# Minibinder mutations against an integrase catalytic domain-containing protein

A phenylalanine set among leucine, isoleucine and methionine side chains marks this binding site, a hydrophobic patch bordered by charged residues. The target is an integrase catalytic domain-containing protein from Eubacteriales, and the binder is an 88-residue minibinder that meets it mainly through its second and third helices. All structures and outcomes here are computed rather than measured, so real binding may differ.

Target sequence: MNHKDAKHFTWDQRLTLERMLKKGFTKAAIASALGKCERSIYYEINRGLCVQQTSGYEFIEVYCPEVAERRYREFLKEKGRDLKIGKDHALARRLEELVMVHGYAPGAALAEIRNNGEVYDTVICENTLYNYIYRGDVFLQLTPEHLHNKGRRHYAANSKRQAARSSNGKSIETRPQEVKARGSFGHWEMDSIMGCKGSKKALLVLTERRTRMGIVMLLEDHTAASVVKAINRLERRFGKLFYKLFKSITVDNGCEFQDFEGIEAAHRRKGKRTVVFFCHPYSAFERGSNENMNRLIRRFFPKGTSFDTVTPEEVRAAEKWVNSYPRKLLGWQSAATLFEKELLSA

Starting binder sequence: GESDDDRRRRNRRRSRRNIRRVNRQIRRAKRLMKRSPRNSSDWRKYRRAWHASKRMKKAIKKAAREDDPDLGEDLLNILDFFWPVPPD

A model of the two together, with the target as the first chain:
Amino acid sequence: MNHKDAKHFTWDQRLTLERMLKKGFTKAAIASALGKCERSIYYEINRGLCVQQTSGYEFIEVYCPEVAERRYREFLKEKGRDLKIGKDHALARRLEELVMVHGYAPGAALAEIRNNGEVYDTVICENTLYNYIYRGDVFLQLTPEHLHNKGRRHYAANSKRQAARSSNGKSIETRPQEVKARGSFGHWEMDSIMGCKGSKKALLVLTERRTRMGIVMLLEDHTAASVVKAINRLERRFGKLFYKLFKSITVDNGCEFQDFEGIEAAHRRKGKRTVVFFCHPYSAFERGSNENMNRLIRRFFPKGTSFDTVTPEEVRAAEKWVNSYPRKLLGWQSAATLFEKELLSA
Amino acid sequence: GESDDDRRRRNRRRSRRNIRRVNRQIRRAKRLMKRSPRNSSDWRKYRRAWHASKRMKKAIKKAAREDDPDLGEDLLNILDFFWPVPPD
Repeated sequence: MNHKDAKHFTWDQRLTLERMLKKGFTKAAIASALGKCERSIYYEINRGLCVQQTSGYEFIEVYCPEVAERRYREFLKEKGRDLKIGKDHALARRLEELVMVHGYAPGAALAEIRNNGEVYDTVICENTLYNYIYRGDVFLQLTPEHLHNKGRRHYAANSKRQAARSSNGKSIETRPQEVKARGSFGHWEMDSIMGCKGSKKALLVLTERRTRMGIVMLLEDHTAASVVKAINRLERRFGKLFYKLFKSITVDNGCEFQDFEGIEAAHRRKGKRTVVFFCHPYSAFERGSNENMNRLIRRFFPKGTSFDTVTPEEVRAAEKWVNSYPRKLLGWQSAATLFEKELLSA
Repeated sequence: GESDDDRRRRNRRRSRRNIRRVNRQIRRAKRLMKRSPRNSSDWRKYRRAWHASKRMKKAIKKAAREDDPDLGEDLLNILDFFWPVPPD
């Protein structure tokens, strides 16, 4: 069923939908309660999505009945209009470049245009851009095959509790409270990305938890010594600011991180340059920054890549792409922009 | 050792050098931005570097006023690491 044939949601139904979503009911349960099909629930939730800022720089999407009502009325007005972008060849070309050449998702492409202050004859929203891509008669070259998710929509699923995870959650209980809330700058997650079988080299990835800024380095091999050498290079590069910028580094129990004393040992002063924490094995909540970063990096270095054939210049290019990429989670700002704000704030 | 006046004089020279260095970075980033097609990836990259360099200049000037040229040099190193601008 398409939007053209969708039945109207009453105000009371929108309020009920909001309440049931807050209580964690499934789309199937909500559909049954409202006498609607699940697809109608899906479209209504999407119509009413609005963005709320959490602590720090993170944003979440919530359903807002007022927004859904307004957007539905706006949608009805547009059903009889010519396509907004149809004559704006400059905007169409720019969107094709961002999505096809630079690998941006449609939402990120629109955000890039806004963030750069680019002005075109037309303005379209993300939903309209997806619709245009799937129509096949708007863009000369851009098709759904250029989308990395193939046009799939992702709605928040129920959070799955980690099975067999220690409910004591205290195995890394010394982890600072500021790291939990992502409210404090200078706390990093560190992980490695392995290449194909037989690859000697690997990538070291550090992700700053508050801004999601990434540092990606090519390791000569996947050893603790190579990790320590990489951190030594960062200390040398950043001077005394290293100690303010790298207040802590959180790692998993990987063999490459077992020389934590080497990671912590300062070379430009006596004592420690940072504090290393080891995550609980199932503390994905505390390591979500690396998972997001690694996913974006994998677009450049797919599973099966031999890092022995990858140059440091290619690694830096991928790092810069990821750090400049407008992210929905960050309110469509880039990690680099947010990192700059933190670095320069008094 | 070194007198307080000698230390302050040396620190002022280092701070002036740090300010000259960030000014050069700002000019380089702006030139490379202008040489790039508008809204290209290179244009956006150098525009970001230009903005970061201008903001970093404020921090470097603050370090100079606080008689801390080491901090100024460290800020320049961070600028070059996160927002590199190739030489002309």

Each variant carries one mutation and is compared with its parent, the best design up to that point.

## R44F

What happens when the binder's Arg44, in helix 2, becomes phenylalanine?

Prediction: The mutation is expected to enhance affinity greatly. Arg44 forms a salt bridge with the target's Glu112, but also lies near its positively charged Arg94. Phe44 gives up the bridge and rests against the target's Arg94, Asn116 and Glu118. Nearby, the binder's Ser41 and Arg47 gain hydrogen bonds, while its Asn39 loses contacts. Relief of charge repulsion is a plausible reason for the gain. R44F is carried forward.

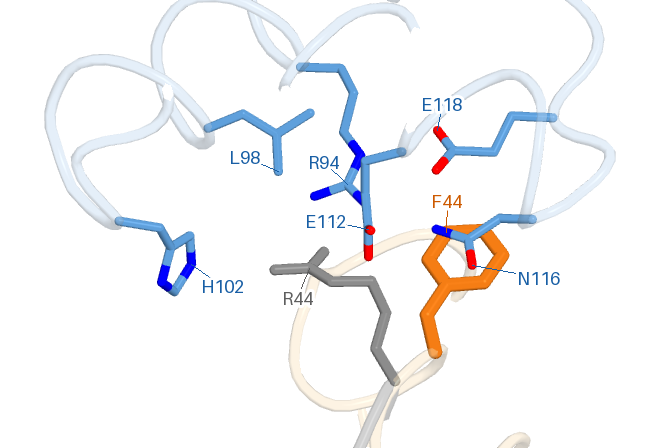
R44F, with the old side chain in gray, the new one in orange, and target residues including Arg94, Glu112, Asn116 and Glu118 in blue. Here and below, any dashes link polar atoms that lie close in one sampled model; only those that persist from model to model count as bonds in the text.

## M56F

How does phenylalanine compare with methionine at binder position 56, further along helix 2?

Prediction: Predicted affinity is higher. Met56 touches only the target's Leu344, whereas Phe56 reaches Glu340 and Leu343 as well. A few contacts shift elsewhere, but the likely benefit is a broad, rigid ring covering more of the nonpolar surface on this target helix. The variant becomes the parent.

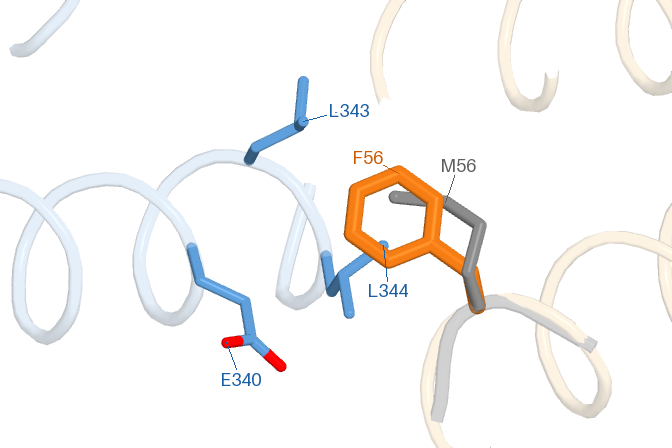
M56F beside the target's Glu340, Leu343 and Leu344.

## R48E

What follows from reversing the charge of the binder's Arg48, in helix 2?

Prediction: The reversal is predicted to be harmful. Arg48 makes a salt bridge to the target's Glu112 and a hydrogen bond to its Asn116. Glutamate keeps neither and finds no lasting partner, which suggests that a positive side chain able to donate hydrogen bonds suits this spot. Arg48 stays.

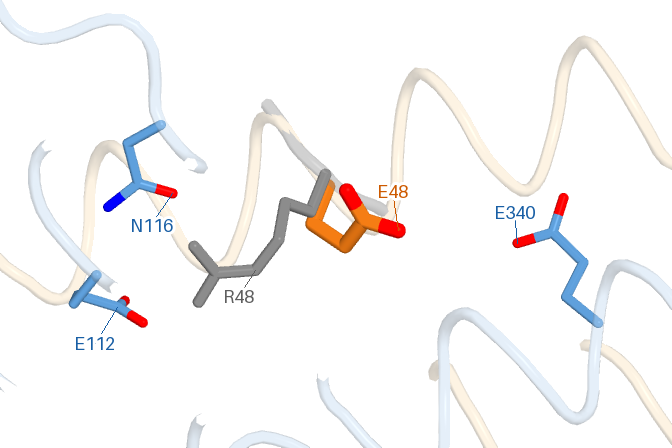
R48E with the target's Glu112, Asn116 and Glu340.

## F44R

What if binder position 44 returns to arginine, now that Phe56 is present?

Prediction: Predicted affinity is much lower. Arg44 regains the salt bridge with the target's Glu112 and hydrogen-bonds to His102, but again sits close to Arg94. The binder's Ser41 also loses its hydrogen bonds to the target's Arg94, Glu97 and His102. An attractive salt bridge apparently cannot make up for a nearby like charge and a disrupted polar network. The parent keeps Phe44.

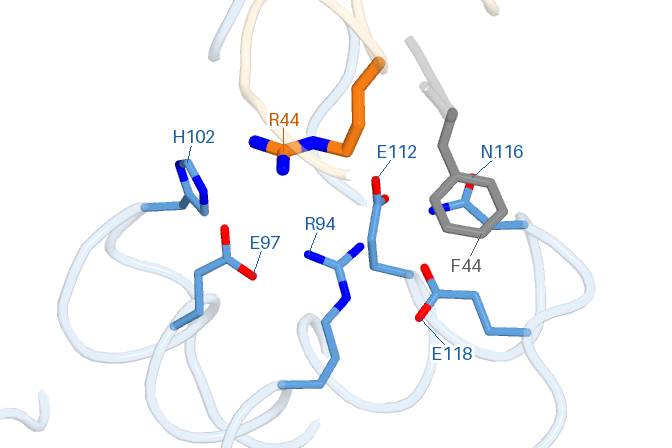
F44R among target residues including Arg94, Glu97, His102 and Glu112.

## N39F

How does the design respond to phenylalanine in place of Asn39, in the binder loop before helix 2?

Prediction: This mutation is expected to reduce affinity sharply. Both side chains only graze the target's Arg94, so direct contacts do not explain the drop. The binder's Arg47 and Arg48 both lose hydrogen bonds to the target's Asn116, hinting that the bulky ring may disturb how the adjoining helix sits. Asn39 is retained.

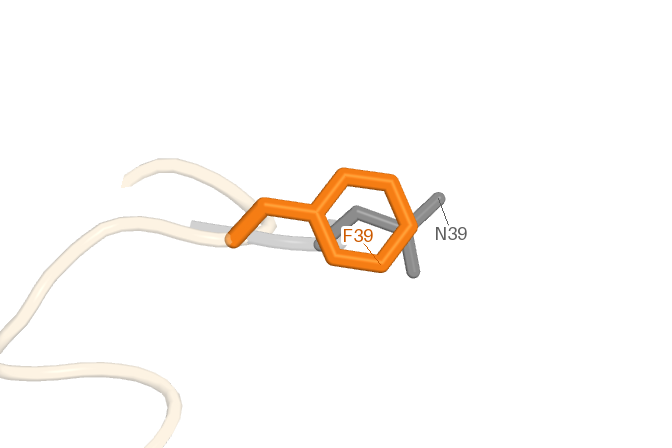
N39F, with no target residue near enough to be drawn.

## L71M

Does it matter whether binder position 71, in helix 3, holds leucine or methionine?

Prediction: Predicted affinity is about the same. Either side chain lies against the target's Leu241. The two are similar in size and both hydrophobic, which seems enough for this contact. The parent keeps leucine.

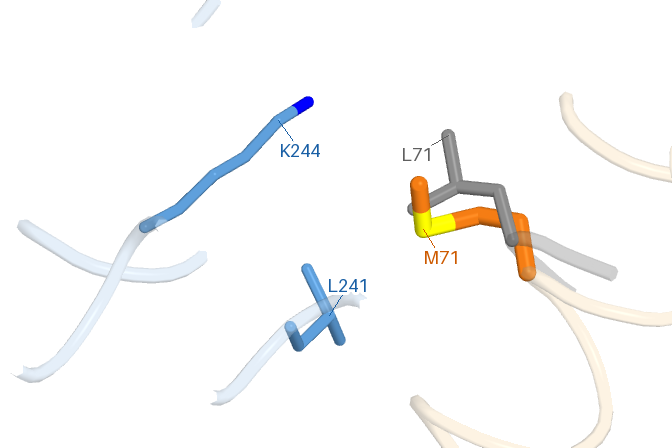
L71M near the target's Leu241 and Lys244.

## F82Y

What does adding a hydroxyl to the binder's Phe82, in helix 3, do?

Prediction: Tyrosine is predicted to be harmless, with no clear gain. Phe82 contacts the target's Met213, Ile215, Phe238 and Phe339. Tyr82 keeps Met213 and Phe238 and adds packing and a hydrogen bond with Arg237, while the binder's Asp70, Asp74 and Phe81 each lose a contact. The gains and losses may simply cancel, and the mutation is not adopted.

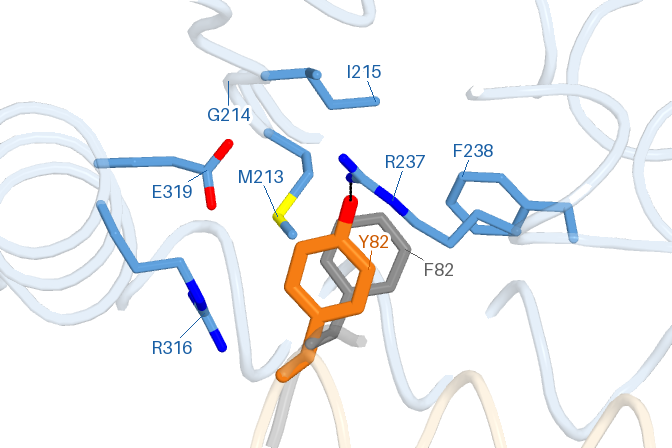
F82Y with target residues including Met213, Ile215, Arg237 and Phe238.

## F44Y

What does the same added hydroxyl do on the binder's Phe44?

Prediction: Little change in affinity is expected. Tyrosine rests against the target's Asn116 and Glu118 just as phenylalanine does. These polar surroundings appear to accommodate the hydroxyl without offering it a hydrogen bond. Phe44 remains.

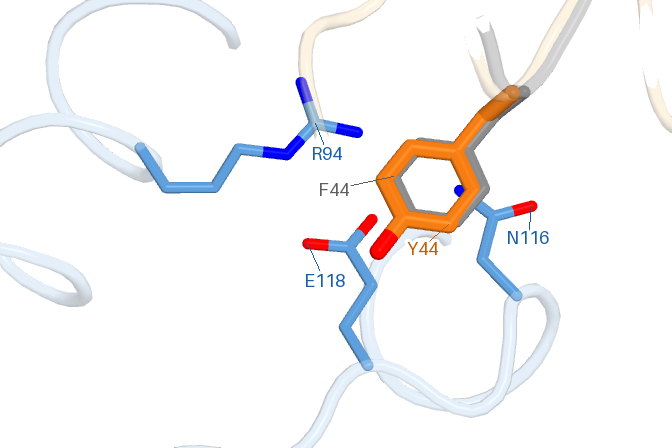
F44Y beside the target's Arg94, Asn116 and Glu118.

## F82L

How does leucine fare in place of the binder's Phe82?

Prediction: Leucine is predicted to be helpful. It keeps the target's Met213 and Phe339 as neighbors and trades Ile215 and Phe238 for Ala336 and Glu340. The binder's Phe81 now reaches the target's Met213 too, though it loses a backbone hydrogen bond to Arg316. A smaller, branched side chain may fit this hydrophobic patch better than either aromatic ring. F82L joins R44F and M56F in the parent.

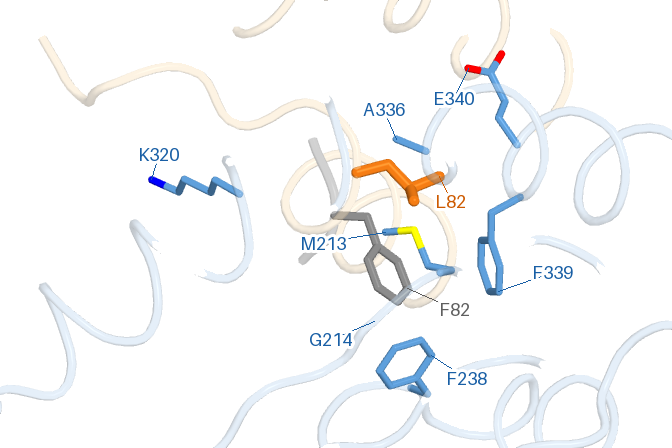
F82L among target residues including Met213, Phe238, Ala336, Phe339 and Glu340.

## R55Y

What is the effect of replacing the binder's Arg55, in helix 2, with tyrosine?

Prediction: Predicted affinity is lower. Arg55 pairs with the target's Glu340 in a salt bridge, while Tyr55 leans on Leu344 instead. The new packing is probably worth less than the lost charge pair, and the parent keeps arginine.

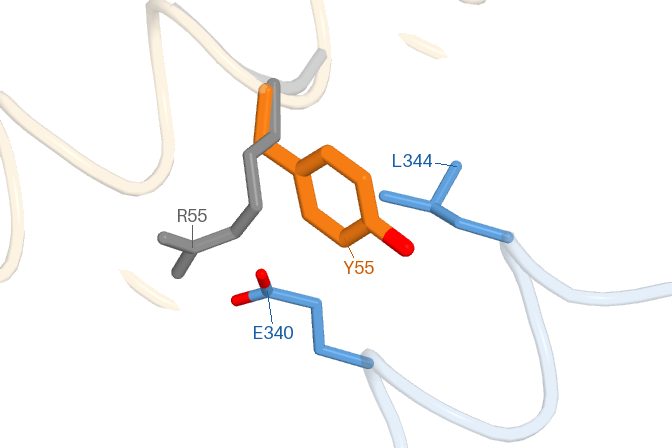
R55Y next to the target's Glu340 and Leu344.

## D70R

What happens when the binder's Asp70, in helix 3, becomes a positively charged arginine?

Prediction: The swap is expected to leave affinity roughly unchanged. Asp70 forms a salt bridge with the target's Lys240. Arg70 still touches that lysine, but loses the bridge and approaches the like charge of the target's Arg268. The contacts do not explain why this costs so little. Asp70 stays.

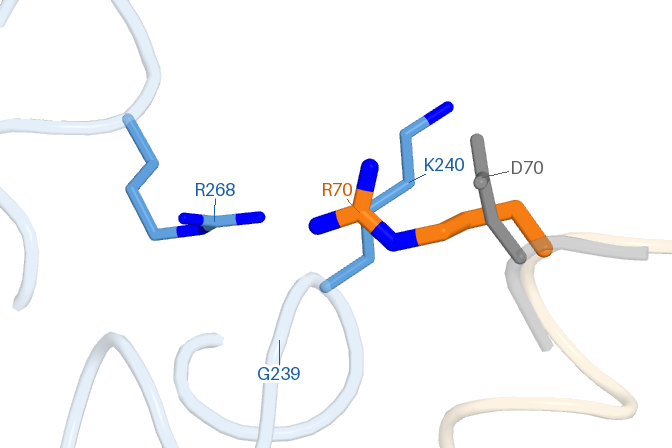
D70R with the target's Gly239, Lys240 and Arg268.

## F81H

How does histidine compare with the binder's Phe81, in helix 3?

Prediction: The mutation is predicted to be neutral. Phe81 nestles against the target's Met213, Ile215, Arg237 and Phe238. His81 instead makes a hydrogen bond to Glu319 and a backbone hydrogen bond to Arg316, both on the target. The position borders nonpolar and polar surfaces, so one kind of contact may stand in for the other. The parent is unchanged.

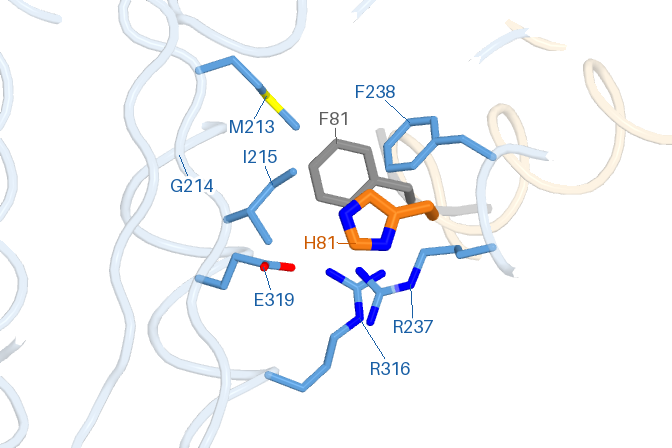
F81H amid target residues including Ile215, Phe238, Arg316 and Glu319.

## F44A

What if the binder's Phe44 is trimmed to alanine?

Prediction: Predicted affinity holds about level. Of the ring's contacts with the target's Arg94, Asn116 and Glu118, alanine keeps only Asn116, while the binder's Asn39 picks up contacts with the target's Arg94, Glu118 and Tyr120. Since both alanine and tyrosine match phenylalanine, the large effect of R44F probably comes more from removing arginine than from adding a ring. Phe44 is kept.

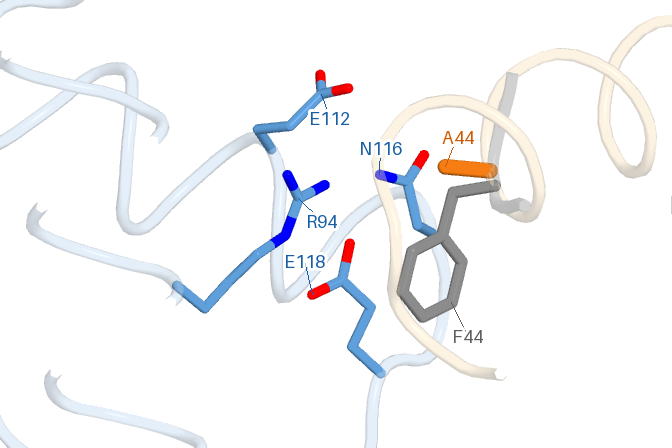
F44A near the target's Arg94, Glu112, Asn116 and Glu118.

## N39G

What comes of removing the side chain of the binder's loop residue Asn39?

Prediction: Glycine is predicted to be harmless. Like asparagine, it only brushes the target's Arg94, and other contacts stay as they are. Set beside N39F, this suggests that the loop can do without the amide but has trouble with a large hydrophobic ring. The mutation is not carried forward.

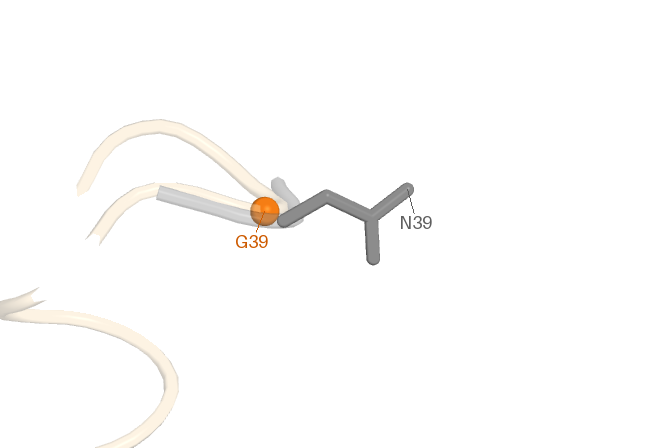
N39G, with no target residue within drawing distance.

## P37K

Does lysine in place of Pro37, in the same binder loop, make a difference?

Prediction: No appreciable shift in affinity is expected. Neither residue has a persistent contact with the target, which is probably why the added charge and backbone freedom matter little. Pro37 remains.

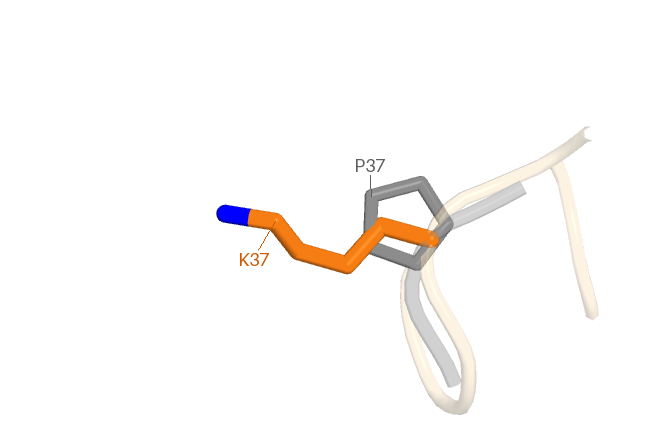
P37K, shown without target residues because none lies close enough.

## A59F

What happens when the binder's Ala59, in helix 2, grows into phenylalanine?

Prediction: The variant and its parent have similar predicted affinity. Alanine scarcely reaches the target's Leu344, whereas phenylalanine lies against it. The binder's Phe56 already contacts that leucine, so a second ring may have little left to cover. Alanine is retained.

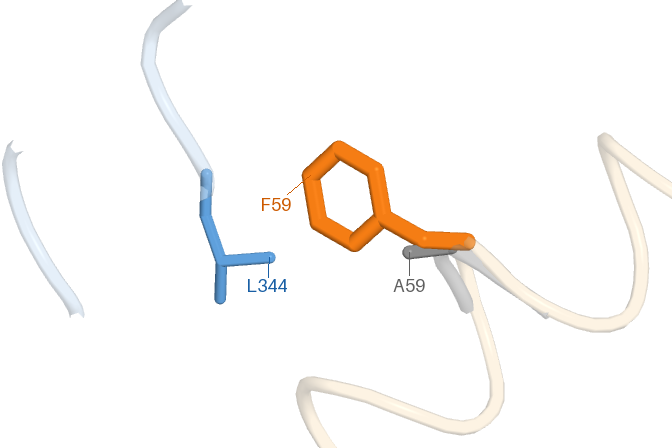
A59F beside the target's Leu344.

## F56R

How does arginine fare in place of the binder's Phe56, in helix 2?

Prediction: The mutation is expected to reduce affinity. Phe56 covers the target's Glu340, Leu343 and Leu344, but Arg56 makes only glancing contact with Glu340 and Leu344 and forms no salt bridge. The binder's Leu75 and Leu79 gain contact with the target's Leu343, apparently without making up the loss. As with M56F, broad nonpolar packing seems to be what counts here. Phe56 stays.

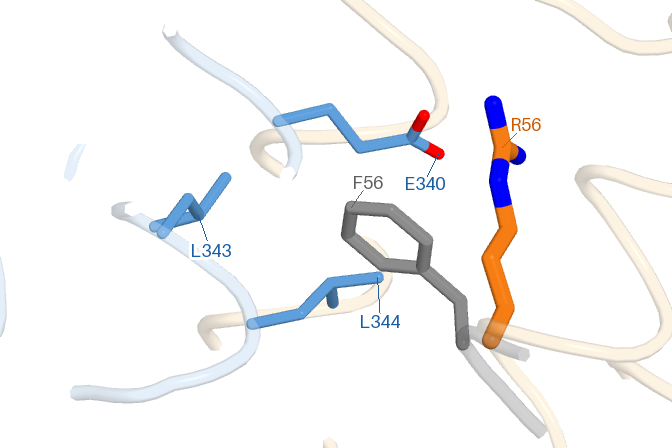
F56R with the target's Glu340, Leu343 and Leu344.

## What does this target want from a binder?

The best design overall is R44F+M56F+F82L. Its predicted affinity is much higher than that of the starting binder, and its interface is modelled with confidence.

Final binder sequence: GESDDDRRRRNRRRSRRNIRRVNRQIRRAKRLMKRSPRNSSDWFKYRRAWHASKRFKKAIKKAAREDDPDLGEDLLNILDFLWPVPPD

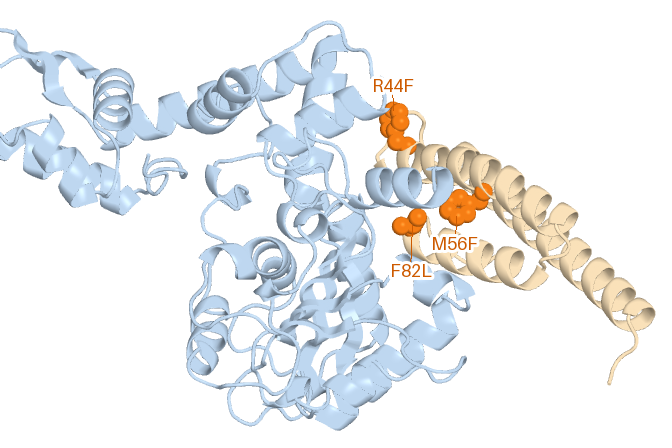
The whole final complex, with the target in pale blue, the binder in pale orange and the side chains of R44F+M56F+F82L as orange spheres.

The predictions favor a hydrophobic face built from the binder's Leu71, Ile78, Phe81 and Leu82, set against the target patch around Met213, Phe238, Leu241 and Phe339. Leucine is preferred to an aromatic ring at position 82, while position 71 also accepts methionine and position 81 histidine. At binder position 56, phenylalanine suits the target's Leu343 and Leu344 better than methionine or arginine does.

Around that face, they favor arginine at binder positions 48 and 55, paired with the target's Glu112 and Glu340. Binder position 44 does best with an uncharged residue, small or aromatic, alongside the hydrogen bonds made by Ser41.

The binder changes to avoid, according to the predictions, are arginine at 44 or 56, a bulky ring at 39, and replacements that give up the salt bridges at 48 and 55. The substitutions tried at 37, 59 and 70 make little predicted difference, so a contact gained or lost in the model does not always change the expected affinity.